Engineer: The target is a START-like domain-containing protein from Bacteroidales, possibly just one domain of it.

Target sequence: MTKEKFHIEYDMRNTPVAMLWSYISTAYGLKEWFADNARQTGKEVVLDWNGVEQTVQIVAIRTDKFVRYHWAEENDKSYFELRISQSELTDGTMLTVTDFAEPDDVEEAKDLWNYQIETLQRILGCV

Starting nanobody, numbered sequentially along the chain: QVQLVESGGGLVQAGGSLRLSCAASGFTGGYYRFRWYRQAPGKEREWVAAINVFLGIPYYADSVKGRFTISRDNAKNTVYLQMNSLKPEDTAVYYCNVKEMNLLRVENSYWGQGTQVTVSA

Predicted complex (target, then binder):
């Protein structure tokens, strides 16, 4: 079954871009909200959830703009992406998540992202 | 090795109810997501319901919302599908599926042998 691409936008309020960038683009940042633990060697980041390690590869990155991760064991071109932008309406910082899931999994994938991003928002003082 | 055993299928009249069970064993670490699928003769297998073990949230296909309820017994690694207000179009082999996952990525997928549900008019 072909995976469906989806996007979720989050209001990060007045979080400085450089601060948000450090949390989404480094293992040191990712282990605070995204995974239970994380370590990085070059373009590979090893993430740990409940004792299960997974490797992602940084496949595209632009400082203070976006980082795109590919699950190393997947044989397709799917990825997830964390993108920073500024809202013209609020002049605040926005975080856009892009991900892929089978159509039947998209609703659950969004709920999981919401859970993860709420943790990041609490750490950054956005909520 | 992960093994899944479905039970609870049978013959029932339209408007009736059945409760399916999926007993799972052989798990190692990680998180597991339980799902029900069904396949009618000559049709593709279709998703029916899922439950996220981490969040505890159930999800349903539109065709069964309000009639079917998925639930789990964490202590026994068993998932149930309560099927109410059954219709002849619910007739199918029902399969339990488990996906082994980290929080967001599916690692492995396991299938049971299926249990037949037949709904007569």
């Amino acid at each position: 079954m072909t995976k469906e691409k989806f996007h979720i936008e989050y209001d990060m309020r007045n979080t400085p871009v450089a601060m948000l960038w450090s949390y989404i683009s480094t293992a040191y940042g990712l282990k605070e909200w995204f995974a239970d633990n994380a370590r990085q060697t070059g373009k590979e980041v090893v993430l740990d959830w409940n004792g299960v390690e997974q490797t992602v590869q940084i496949v595209a990155i632009r400082t203070d703009k976006f980082v795109r991760y590919h699950w190393a064991e997947e044989n397709d071109k799917s990825y997830f992406e964390l993108r920073i932008s500024q809202s013209e309406l609020t002049d605040g910082t926005m975080l856009t998540v892009t991900d892929f899931a089978e159509p039947d999994d998209v609703e659950e994938a969004k709920d999981l992202w919401n859970y993860q991003i709420e943790t990041l928002q609490r750490i950054l003082g956005c909520v | 090795q992960v093994q899944l055993v479905e039970s609870g299928g049978g013959l029932v009249q339209a408007g009736g109810s059945l409760r399916l069970s999926c007993a799972a064993s052989g798990f190692t670490g990680g998180y597991y997501r339980f799902r029900w699928y069904r396949q009618a003769p000559g049709k593709e297998r279709e998703w029916v319901a899922a439950i996220n073990v981490f969040l505890g949230i159930p999800y349903y296909a539109d065709s069964v919302k309000g009639r079917f309820t998925i639930s789990r017994d964490n202590a026994k690694n068993t998932v149930y599908l309560q099927m109410n207000s059954l219709k002849p179009e619910d007739t199918a082999v029902y399969y339990c599926n488990v996906k082994e996952m980290n929080l967001l990525r599916v690692e492995n997928s396991y299938w049971g042998q299926g249990t037949q549900v037949t709904v007569s008019a």

Analyst: All structures and effects on binding here are computational predictions, not measurements.

Engineer: The binder's N102, in CDR3, lies against target W49, Q54 and W71. What does N102T do?

Analyst: Predicted binding is essentially unchanged, so the baseline stays. Threonine retains target W49 and Q54 but leaves W71, a contact that seems dispensable in this pose.

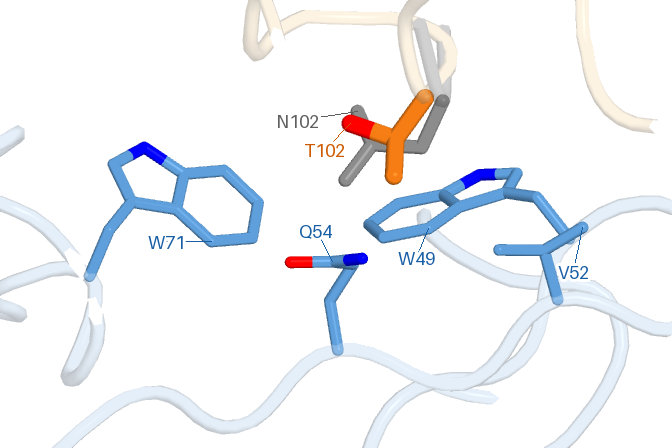
N102T beside target W49, V52, Q54 and W71, with the old side chain gray, the new one orange and target residues blue. In every panel, a dashed line is a polar contact in that particular model; the text goes by what most predictions agree on, which may be fewer bonds.

Engineer: In CDR1, R35 forms a salt bridge with target D105. How about R35Y?

Analyst: The mutant is predicted to bind more weakly, and cannot be placed reliably. Neutral tyrosine probably fails to replace the charge pairing.

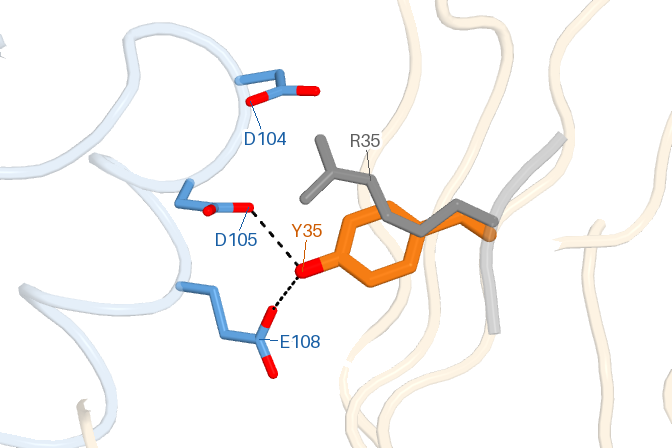
R35Y with target D104, D105 and E108.

Engineer: G30, also in CDR1, only grazes target N50 and V52. And G30Q?

Analyst: It comes out level in the prediction and is set aside. Glutamine touches and hydrogen-bonds to target N50, but a new contact need not bring a net gain.

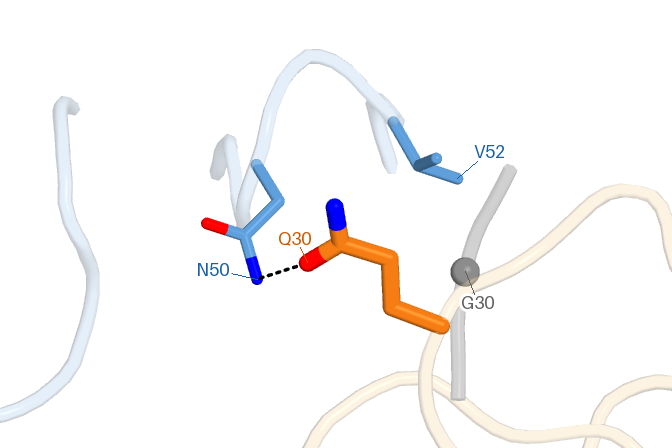
G30Q near target N50 and V52.

Engineer: CDR2's Y59 rests on target E107 and E108 and hydrogen-bonds to D111. What happens with Y59K?

Analyst: That is computed to be unfavorable, with no dependable binding arrangement. Although lysine complements those acids in charge, the ring's broad surface and its hydroxyl may matter more.

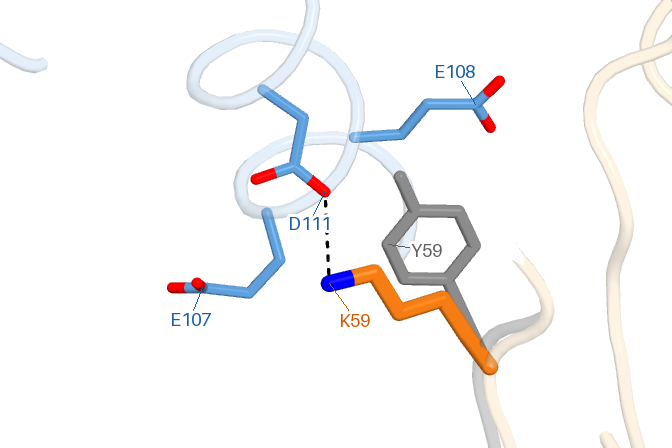
Y59K with target E107, E108 and D111.

Engineer: What about G30D/R105Y? G30 skims target N50 and V52, while CDR3's R105 hydrogen-bonds to target Q54, touches W71 and forms salt bridges with E73 and E74.

Analyst: The pair is predicted to bind more tightly and becomes the baseline. D30 hydrogen-bonds to target N50. Y105 lies against target Q54, W71 and E74, hydrogen-bonding to the last. The binder's E107 also no longer sits near the like charge of target E73, which may help. Neither replacement can be credited alone.

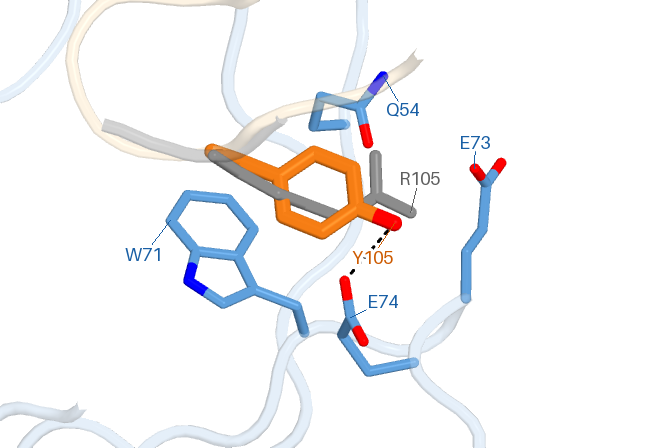
R105Y among target Q54, W71, E73 and E74.

Engineer: R33 in CDR1 presses against target D105 and E108, with a salt bridge to each. How does R33Y fare?

Analyst: It is predicted to bind far worse, and its placement is uncertain. The likely cost is removing a positive charge that serves two acids on the target's helix.

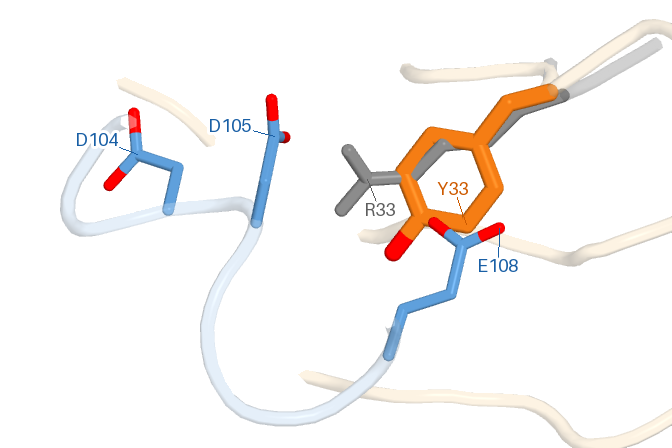
R33Y with target D104, D105 and E108.

Engineer: Y59 contacts target E107, E108 and D111, with a hydrogen bond to D111. What of Y59D?

Analyst: This mutant falls far behind in the prediction, without a trustworthy pose. Aspartate gives up the ring and probably adds repulsion from the three acids.

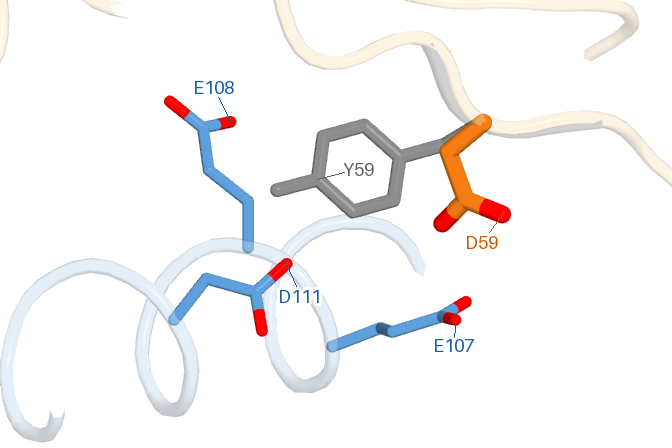
Y59D near target E107, E108 and D111.

Engineer: And D30Y/Y59N, replacing the aspartate bonded to target N50 and that same tyrosine?

Analyst: Much weaker binding is predicted, again with no clear placement. The effects cannot be separated, though the result fits the other losses of the Y59 ring.

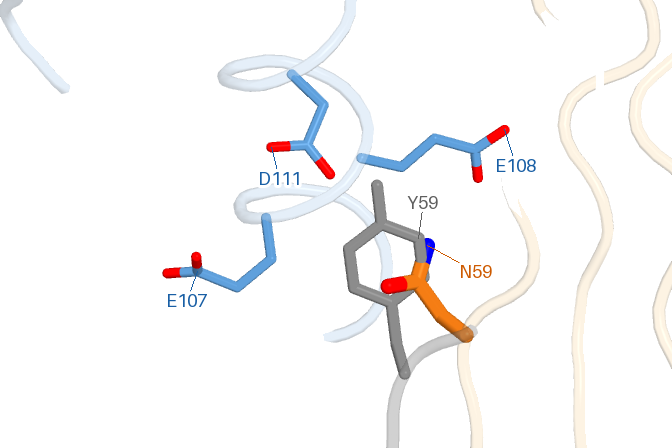
Y59N with target E107, E108 and D111.

Engineer: I57 in CDR2 leans on target D111. What does I57K bring?

Analyst: It comes out ahead in the prediction and joins the baseline. Lysine keeps the contact and adds a salt bridge to target D111, plausibly suiting an acid better than a hydrophobic side chain does. Elsewhere, binder R35 gains a salt bridge to target E102, while binder L55 leaves target Y115.

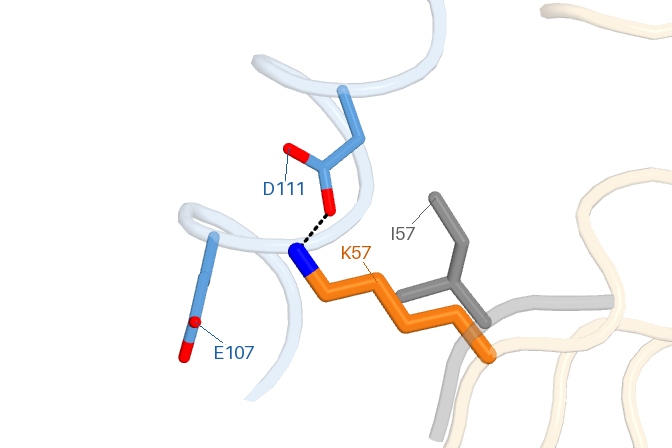
I57K beside target E107 and D111.

Engineer: N102 now touches target W49 and V52. What does N102T do on this baseline?

Analyst: The prediction shows no real difference, so asparagine stays. Threonine holds both contacts and adds target Q54, while binder L103 loses target L112. These changes may offset each other.

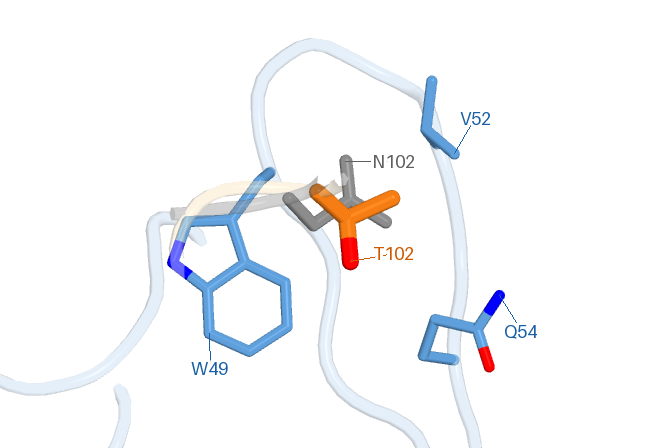
N102T with target W49, V52 and Q54.

Engineer: CDR2's F54 sits against target Y115. How about F54M?

Analyst: The mutant is predicted to bind worse. Methionine only brushes target L112 and Y115. Binder L55 regains Y115, but R35 loses its bridge to target E102. A flat, rigid ring probably fits here better than a flexible chain.

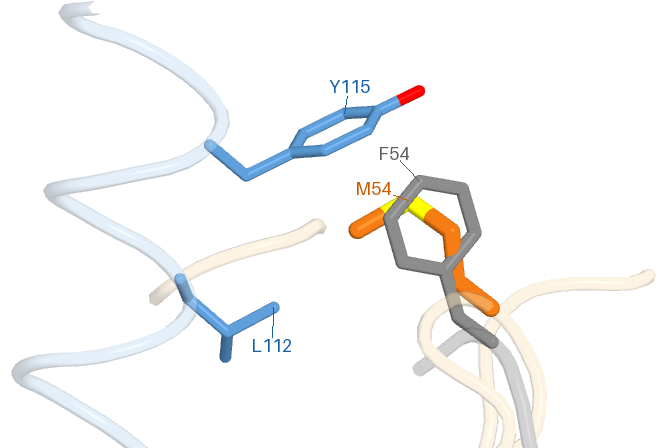
F54M near target L112 and Y115.

Engineer: Take F54L/K57R, where F54 meets target Y115 and K57 pairs with target D111.

Analyst: Together they are computed to be unfavorable. Leucine still touches Y115 and arginine still bridges to D111. Binder L55 and M101 pick up target Y115 and L112 respectively, while R35 loses target E102. The contacts offer no clear explanation, and either replacement could be responsible.

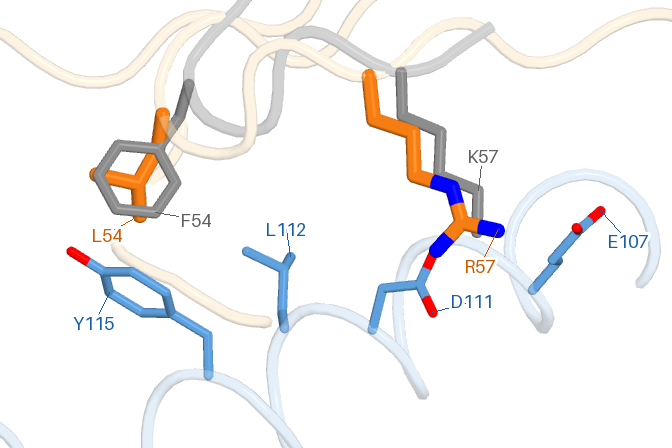
F54L/K57R with target E107, D111, L112 and Y115.

Engineer: Y105 currently lies against target Q54, W71 and E74 and hydrogen-bonds to E73. What follows from Y105N?

Analyst: Tighter binding is predicted, making this the baseline. The pose shifts, and N105 engages target E74 through both backbone and side-chain hydrogen bonds. Binder Y31 gains a hydrogen bond to target D36 and contacts with W49 and N50. Binder D30, R35 and K99 lose their links to target N50, E102 and D105 respectively. A small polar residue may let CDR3 settle better against the target's loop.

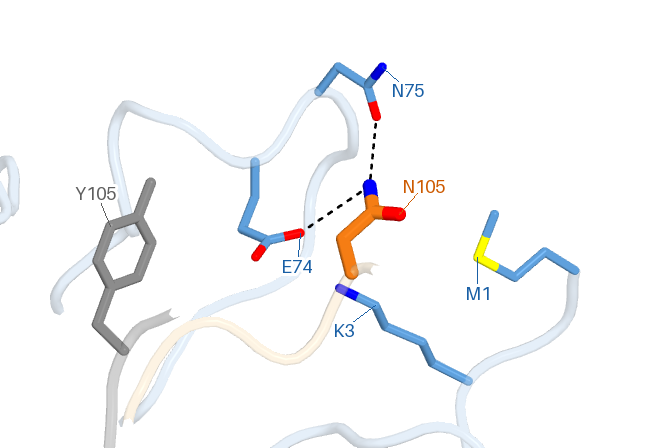
Y105N with target M1, K3, E74 and N75.

Engineer: Here N102 touches target W49 and W71, with a backbone hydrogen bond to W71. What does N102T do now?

Analyst: It is predicted to bind far more weakly. The pose moves, and threonine meets target W49 and Q54 but loses W71. Binder Y31 loses target D36 and N50, although binder D30 and K99 recover their earlier links. The new arrangement appears to depend on asparagine, so a replacement tolerated twice need not stay harmless.

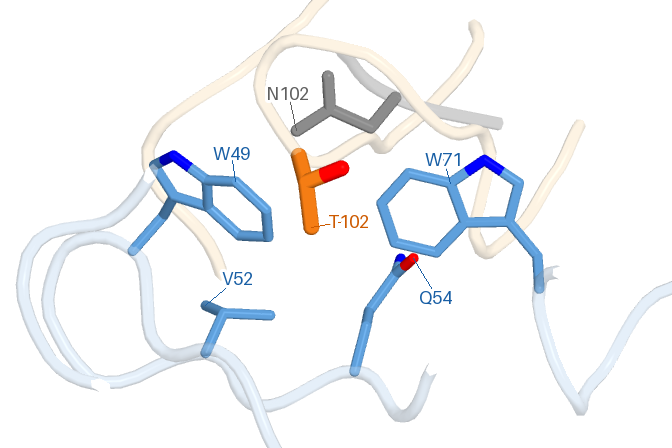
N102T among target W49, V52, Q54 and W71.

Engineer: The binder's N52, in CDR2, touches and hydrogen-bonds to target E108. And N52R?

Analyst: That is computed to be strongly unfavorable, and the binder has no convincing placement. Arginine may be too long for this spot, and binder R33 already pairs with that acid.

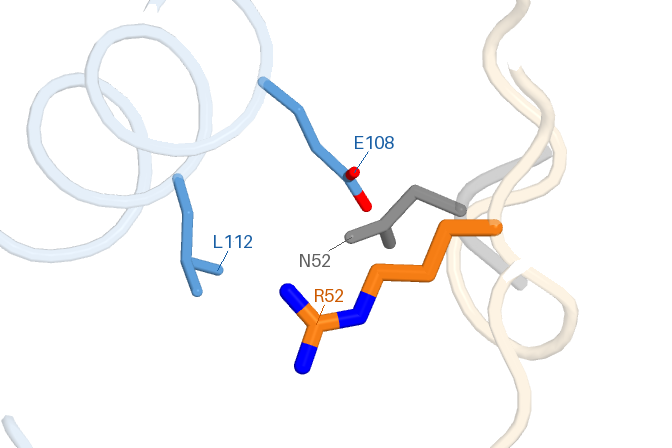
N52R near target E108 and L112.

Engineer: F54 and L55 both contact target L112 and Y115, and L55 also reaches D111. What about F54L/L55V?

Analyst: Far worse binding is predicted. L54 keeps both partners, but V55 misses target Y115. The pose shifts: binder K57 gains a bridge to target E107, while K99 loses one to target E74 and N102 loses its bond to target W71. Smaller side chains may underfill the hydrophobic patch, though their separate effects are unknown.

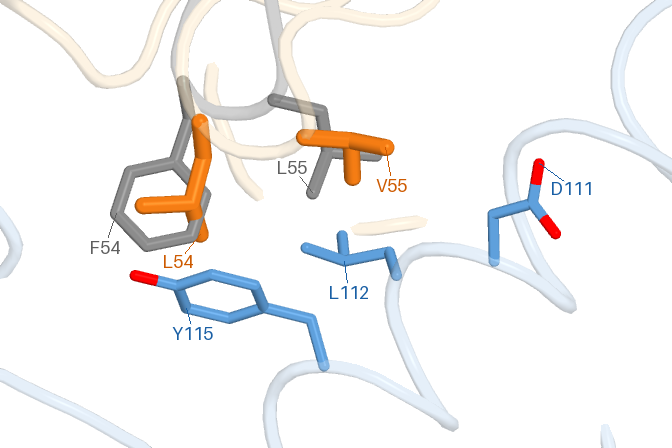
F54L/L55V with target D111, L112 and Y115.

Engineer: CDR3's N108 hydrogen-bonds to the backbone of target E73. How does N108S fare?

Analyst: It lands far behind in the prediction. Serine makes no lasting target contact, probably being too short. The pose shifts, and although binder R35 and K99 gain bridges to target E102, binder Y31, K99 and E100 lose target D36, E74 and V52 respectively.

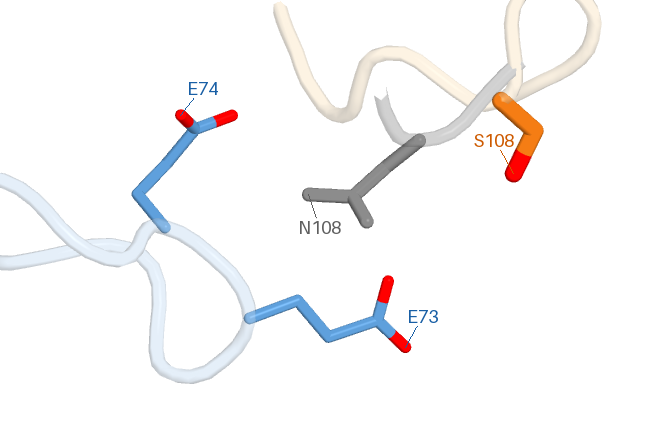
N108S beside target E73 and E74.

Engineer: Which design is best overall?

Analyst: The one carrying G30D/I57K/R105N. It is predicted to bind far better than the start, with moderate confidence in its interface.

Its sequence: QVQLVESGGGLVQAGGSLRLSCAASGFTGDYYRFRWYRQAPGKEREWVAAINVFLGKPYYADSVKGRFTISRDNAKNTVYLQMNSLKPEDTAVYYCNVKEMNLLNVENSYWGQGTQVTVSA

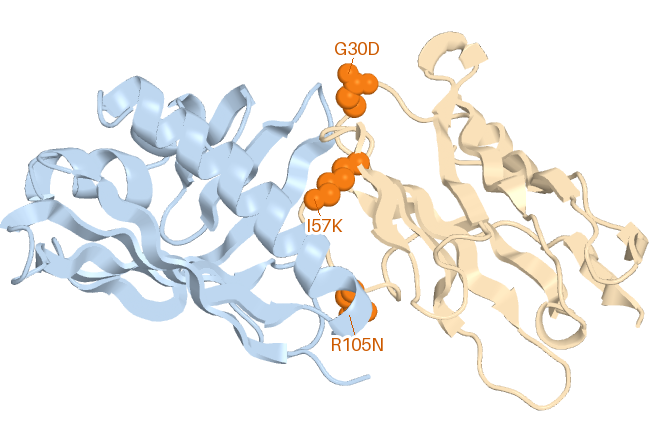
The whole final complex, target pale blue and binder pale orange, with side chains that differ from the start as orange spheres.

Engineer: What does this target want from a binder?

Analyst: Along the target's acidic helix, the predictions favor positive charge at binder positions 33, 35 and 57, facing E108, D105 and D111. They also favor a compact hydrogen-bonding N52, the Y59 ring, and bulky hydrophobic F54 and L55 against target L112 and Y115.

Around target W71, E73 and E74, they favor hydrogen-bonding asparagines at binder positions 102, 105 and 108, with binder Y31 reaching target D36 nearby. D30's own contribution remains unresolved.

They argue against trading R33 or R35 for tyrosine, removing the rings at 54 or 59, and shortening N108. Positive charge is not favored everywhere near the acids, as Y59K and N52R show, and a neutral replacement deserves another look whenever the pose changes.